# Residue replacements in a nanobody against an S1 motif protein

The nanobody covered a surface of strands and adjoining loops on an S1 motif domain-containing protein from a Flavobacteriaceae bacterium, where aromatic side chains lay among charged ones. All structures and binding effects were computed, not measured.

Target sequence: MQIKYMQDKKEIKFKGIISGITDWGLYVELEENKCEGMVYIRDLKEDRFVFKESEQALIGRETEKKYRLGDEVFVMVKKTDLVKKHLDFIII

Starting nanobody sequence: EVQLVESGGGLVQTGDSLRLSCAASGSISGARNMAWFRQAPGKQRELVARVDFSGDTDYADFAKVRFTISRDTAKQTVYLQMSSLRPEDTAVYYCAVDLNKKAYWGQGTQVTVSS

Predicted complex (target, then binder):
Amino acid sequence: MQIKYMQDKKEIKFKGIISGITDWGLYVELEENKCEGMVYIRDLKEDRFVFKESEQALIGRETEKKYRLGDEVFVMVKKTDLVKKHLDFIII
Amino acid sequence: EVQLVESGGGLVQTGDSLRLSCAASGSISGARNMAWFRQAPGKQRELVARVDFSGDTDYADFAKVRFTISRDTAKQTVYLQMSSLRPEDTAVYYCAVDLNKKAYWGQGTQVTVSS
């Protein structure tokens, strides 16, 4: 049960790959164990990000920073839900 | 294919309340999120509120005090209760769900707030 394993790892940094992009945020798949979770756009505090489907990216309106499919990111676990089998991450 | 139908929009006065509804025609039992977005003319679509299937909610800053998202899981319906409406809330309001990492959108319902 990989989500249960992740429950005890909330202070650990994980390397992951952006595996999906939506108007809600980024799906990130961890390289270590292939767990997938979501980084919500509201938790990306450095800018006001907008999803541009034509670019397949979240783009910062002030900084022009981009999060794209396949980009490497580092995340920490924000929330685990064993019943729904959901992971939420924060990018660090 | 999932289809989403919004209802409850209309023309209202500043200070009024309005309740939007969104019903799904198709199973959304596996959806991670249901949400309301809005888009005013000439502006980008922005999140208003979302709720996940565990009941956790997020609101845009402009919505935190005045709007409430809720759901009826038995009816596969999500609601947006809007209070103290202002002219700047004028927009098309869209229902959306995040199912299998794909967003499904309704056609939108117009909300117009006059002074």

Numbering was sequential along each chain rather than by an antibody scheme. Each round modified the working design, the best so far, and was compared with it. Throughout, replaced residues belong to the nanobody and their contact partners to the target.

## Asn33 to Trp, Ser54 to Gln

Asn33 in CDR1 lay against target Trp24 and hydrogen-bonded to Tyr40; Ser54 in CDR2 grazed Lys79, Asp81 and Lys84. Predicted affinity was lower, and the starting design stayed. No reliable pose emerged, so crowding by the larger side chains was only a conjecture.

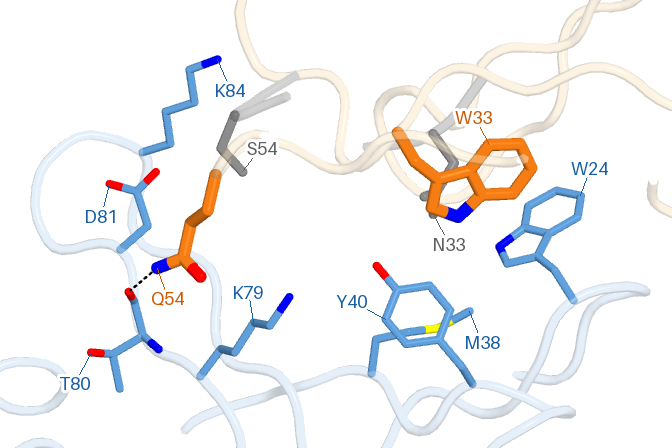
Asn33 to Trp and Ser54 to Gln near target Trp24, Tyr40 and Lys79, with old side chains gray, new ones orange and target residues blue. Dashes in these pictures mark polar contacts in a single prediction; the text counts only contacts that most of the models share.

## Asp56 to Glu, Ala96 to Phe

Asp56 in CDR2 formed a salt bridge with target Lys79, and Ala96 in CDR3 touched Trp24. The pair was inferior by the score and was dropped. Its placement was uncertain; a phenyl ring may not have fitted where a methyl group had.

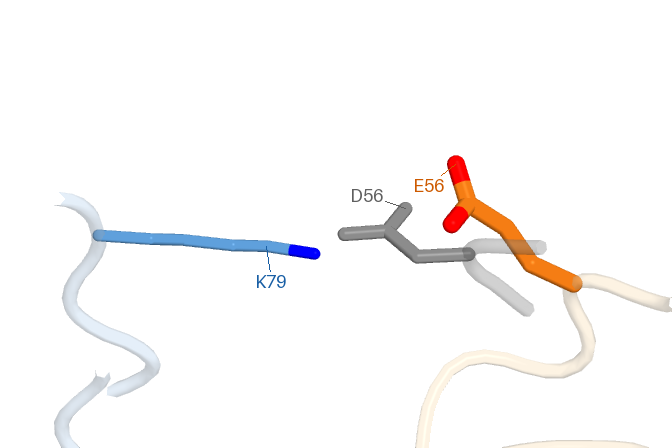
Asp56 to Glu beside target Lys79.

## Asn33 to Trp, Tyr59 to Gln, Ala103 to Phe

Asn33 contacted target Trp24 and Tyr40, the backbone of Tyr59 in CDR2 bonded to Arg42, and Ala103 in CDR3 brushed Trp24. Lower predicted affinity ruled this variant out. Without a dependable pose, no single replacement could be blamed.

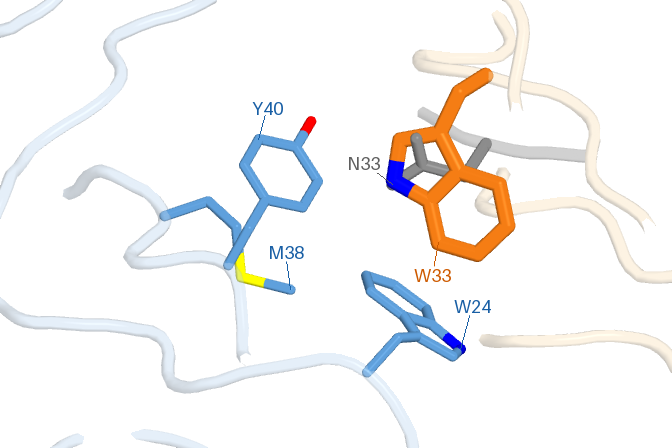
Asn33 to Trp among target Trp24, Met38 and Tyr40.

## Arg32 to His, Tyr59 to Leu, Asp98 to Glu

Arg32 in CDR1 lay across target Tyr27, Met38 and His86, bonding to the Leu87 backbone and pairing with Asp88. Tyr59 had its backbone bond to Arg42, while Asp98 in CDR3 touched Trp24 and hydrogen-bonded to Tyr27. By the score, the variant was inferior and was discarded. Its pose was unresolved, though the shorter, largely neutral histidine would probably have lost arginine's salt bridge.

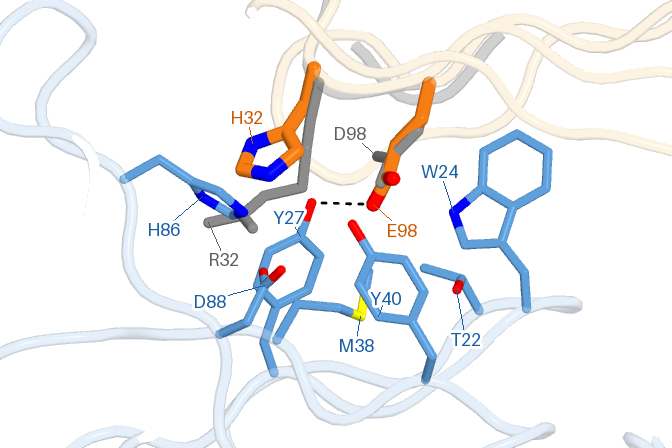
Arg32 to His and Asp98 to Glu near target Trp24, Tyr27 and Asp88.

## Asp52 to Ser, Ser54 to Asp, Val97 to Ala

Asp52 in CDR2 paired with target Lys79, which Ser54 only grazed, and Val97 in CDR3 skimmed Trp24. Predicted affinity was higher, making this the working design. Asp54 took over Lys79 from both Asp52 and nanobody Asp56, despite nearby target Asp81. Ser52 lightly touched Tyr40, Ala97 still skimmed Trp24, and nanobody Thr57 gained a backbone bond to Arg42. The relocated charge may have been better placed, but its effect was not isolated.

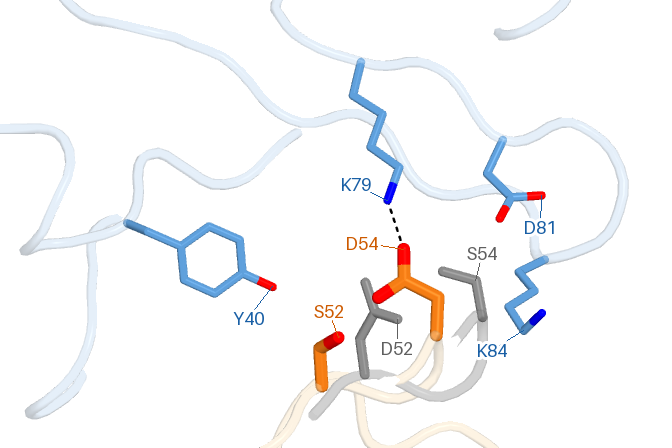
Ser54 to Asp and Asp52 to Ser near target Tyr40, Lys79 and Asp81.

## Asn33 to Arg, Asp54 to Asn

Asn33 rested on target Trp24 and Tyr40, and Asp54 paired with Lys79. The variant was far inferior by the score and was rejected. No credible pose was found; removing an acid and adding a base plausibly disfavored this lysine-bearing surface.

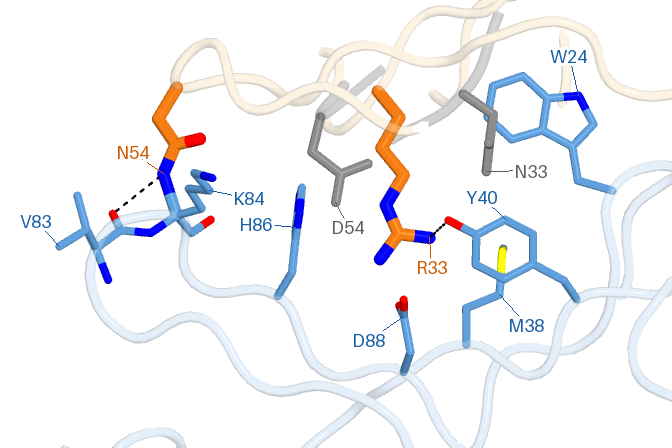
Asn33 to Arg and Asp54 to Asn near target Trp24, Tyr40 and Lys84.

## Asn33 to His, Asp98 to Glu

Asn33 touched target Trp24 and Tyr40, while Asp98 hydrogen-bonded to Trp24 and Tyr27. Predicted affinity was much lower, so neither replacement was kept. The complex could not be modelled reliably, perhaps because both side chains grew beside Trp24.

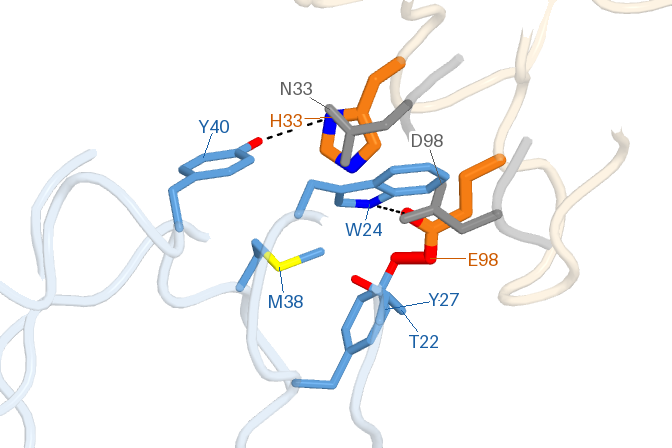
Asp98 to Glu and Asn33 to His around target Trp24, Tyr27 and Tyr40.

## Phe53 to Tyr

Phe53 in CDR2 lay against target Lys84 and His86. The score was essentially unchanged, and phenylalanine stayed. Tyrosine also reached Asp81, but its hydroxyl found no hydrogen-bond partner. A salt bridge from nanobody Asp58 to Arg42 replaced the Thr57 backbone bond, apparently an even trade.

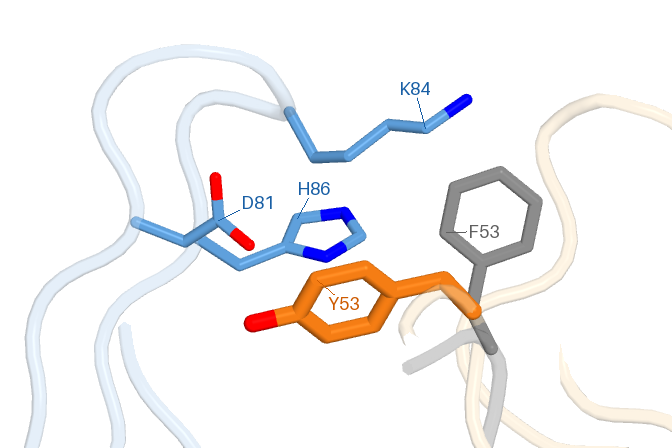
Phe53 to Tyr beside target Asp81, Lys84 and His86.

## Asn33 to Leu, Asp98 to Tyr

Asn33 adjoined target Trp24 and Tyr40, and Asp98 bonded to Trp24 and Tyr27. This pair proved far inferior by the score and was set aside. No trustworthy pose remained to explain the loss, although tyrosine may have been too bulky.

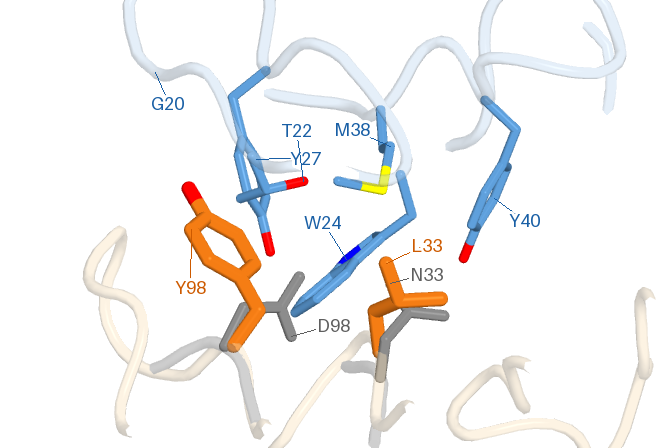
Asp98 to Tyr and Asn33 to Leu, overlaid on the earlier design's pose, near target Trp24, Tyr27 and Tyr40.

## Ala35 to Lys, Asp54 to Tyr, Asp98 to Gln

Ala35 in CDR1 touched target Trp24, Asp54 paired with Lys79, and Asp98 bonded to Trp24 and Tyr27. With much lower predicted affinity, the variant was abandoned. Its pose was undetermined; losing the Lys79 salt bridge or forcing lysine against Trp24 could each have contributed.

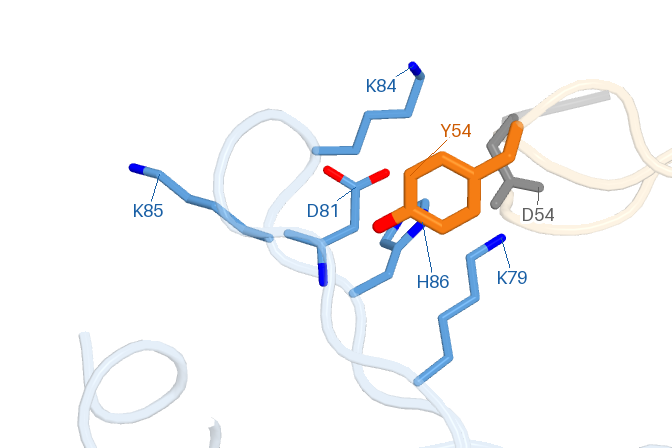
Asp54 to Tyr, overlaid on the earlier design's pose, near target Lys79, Asp81 and Lys84.

## Ser52 to Tyr

Ser52 made only slight contact with target Tyr40. Tyrosine was superior by the score and entered the working design. Its ring packed against Trp24, Tyr40 and Arg42, probably filling space that serine had left open. Nanobody Arg32 gained a hydrogen bond to Tyr40, Met34 a backbone bond to Trp24, and Arg50 a bond to the Asp23 backbone. These gains apparently outweighed the packing lost by nanobody Asn33 and Arg50 on Tyr40, and by Phe37 on Trp24.

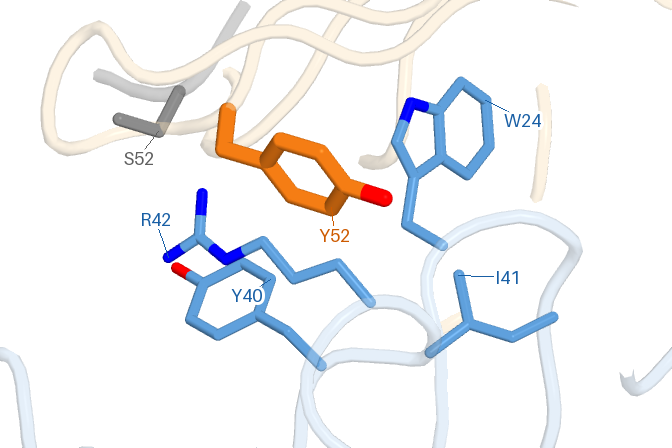
Ser52 to Tyr among target Trp24, Tyr40 and Arg42.

## Phe53 to Tyr, Ala103 to Thr

Phe53 still lay against target Lys84 and His86, and Ala103 brushed Trp24. Predicted affinity was higher, and both replacements were carried forward. Tyr53 contacted Tyr40 and His86, hydrogen-bonded to Asp88 and made a backbone bond to Lys84, while Thr103 packed against Trp24. Tyr53 had made no difference earlier, so either Tyr52 had changed its setting or Thr103 supplied the gain.

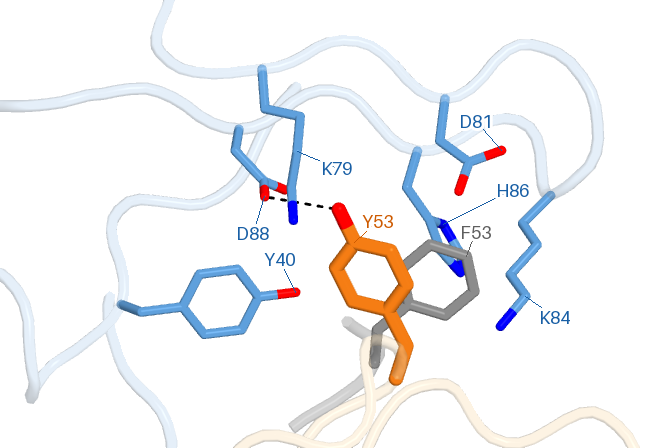
Phe53 to Tyr near target Tyr40, Lys84, His86 and Asp88.

## Asp98 to Leu, Lys102 to Arg

Asp98 touched target Trp24 and hydrogen-bonded to Tyr27; Lys102 in CDR3 had no stable contact. The result was far inferior by the score, leaving the working design unchanged. Leu98 met Trp24 and Met38 but not Tyr27, and Arg102 found no lasting partner. Nanobody Met34 and Tyr52 lost their hold on Trp24, and Asp54 lost a salt bridge to Arg42, suggesting a wider loosening.

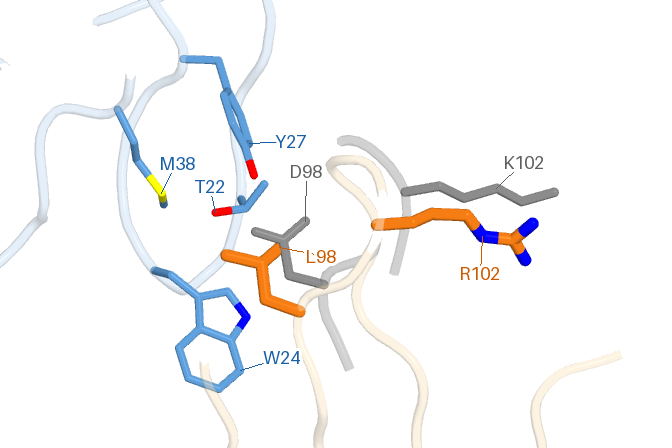
Asp98 to Leu and Lys102 to Arg, with target Thr22, Trp24, Tyr27 and Met38.

## Ile28 to Thr, Asp98 to Leu

Ile28 in CDR1 had no stable contact, and Asp98 engaged target Trp24 and Tyr27. Here predicted affinity was higher, and the pair joined the working design. Leu98 nestled among Thr22, Trp24, Tyr27 and Met38, a largely nonpolar patch that plausibly suited it. Nanobody Asn33 regained its packing and hydrogen bond with Tyr40, while Arg32 left His86. Thr28 made no steady contact, so the contacts did not explain why leucine fared so differently alongside Thr28 and Arg102.

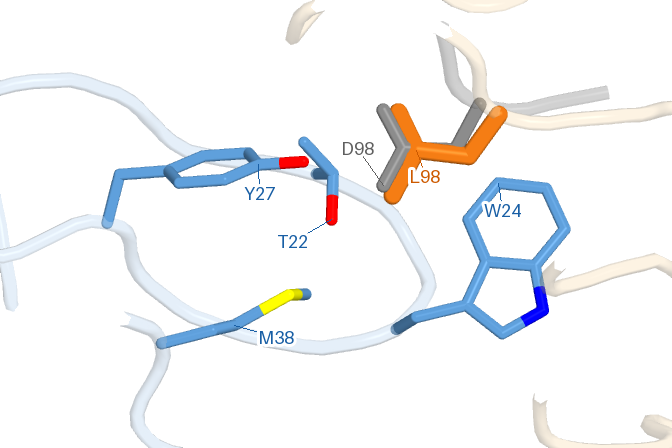
Asp98 to Leu among target Thr22, Trp24, Tyr27 and Met38.

## Met34 to Val, Tyr52 to His

The backbone of Met34 in CDR1 bonded to target Trp24, and Tyr52 spanned Trp24, Tyr40 and Arg42. By the score, this variant was far inferior and was not retained. The pose shifted: Val34 only grazed Trp24, and His52 kept just Tyr40. Nanobody Phe37 and Ala96 gained contact with Trp24, but Arg50 lost Asp23 and Ile41, and Tyr53 lost Tyr40. The smaller ring, an altered CDR1 backbone or both may have unseated the interface.

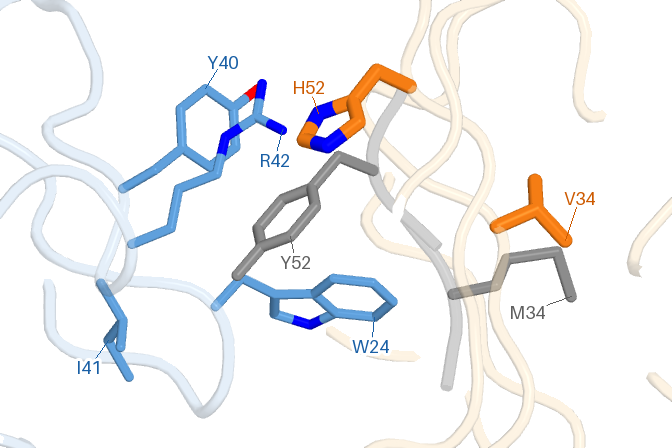
Tyr52 to His and Met34 to Val near target Trp24, Tyr40 and Arg42.

## Tyr53 to Phe, Leu98 to Ile

Tyr53 contacted target Tyr40, Lys84 and His86 and hydrogen-bonded to Asp88; Leu98 touched Thr22, Trp24, Tyr27 and Met38. Predicted affinity was much lower, and the working design stood. Phe53 lost Lys84 and Asp88, Ile98 lost Tyr27, and nanobody Arg50 left Ile41. The missing hydroxyl and the altered branching were both plausible causes.

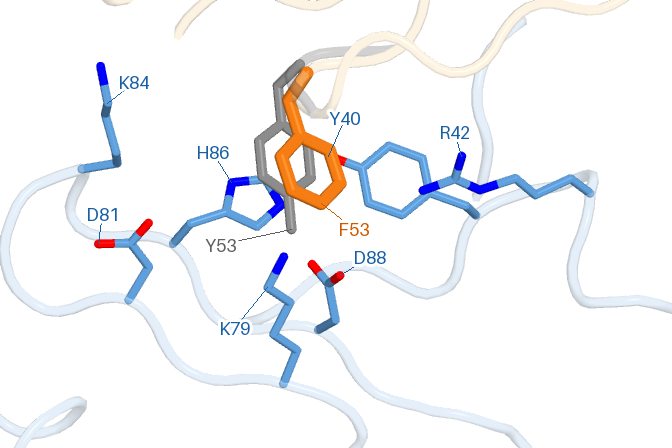
Tyr53 to Phe near target Tyr40, Lys84, His86 and Asp88.

## The final design and the target's preferences

The best design came from the round pairing Ile28 to Thr with Asp98 to Leu, and also carried Tyr52, Tyr53, Asp54, Ala97 and Thr103. Its interface was confidently modelled, and its predicted affinity was far higher than at the start.

Final nanobody sequence: EVQLVESGGGLVQTGDSLRLSCAASGSTSGARNMAWFRQAPGKQRELVARVYYDGDTDYADFAKVRFTISRDTAKQTVYLQMSSLRPEDTAVYYCAALLNKKTYWGQGTQVTVSS

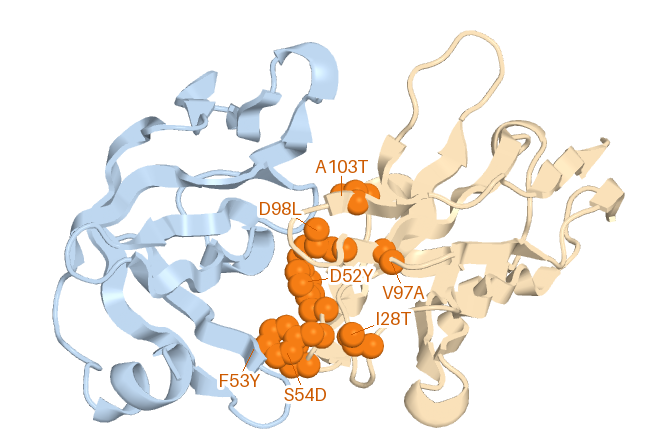
The final complex, with the target pale blue, the nanobody pale orange and side chains differing from the start as orange spheres.

The predictions favored enclosing target Trp24 with nanobody Asn33, Ala35, Arg50, Tyr52, Leu98 and Thr103, plus a backbone bond from Met34. A large aromatic at 52 had the clearest support, since tyrosine there improved the score on its own. The best model also used a hydroxyl-bearing ring at 53 for target Asp88 and leucine at 98 for the patch around Tyr27 and Met38, although both depended on context. Complementary charges surrounded this core: nanobody Asp54 met target Lys79 and Arg42, Asp56 met Arg42, Asp61 met Arg48, and Lys101 met Glu36.

The predictions disfavored variants with larger side chains at nanobody positions 33, 35 or 96, without the acid at 54, or with Glu, Gln, Tyr or Ile at 98. Those carrying Val34 with His52, or Arg102, also fared poorly. All these replacements were tested in combination, so each remained a caution rather than an established individual effect.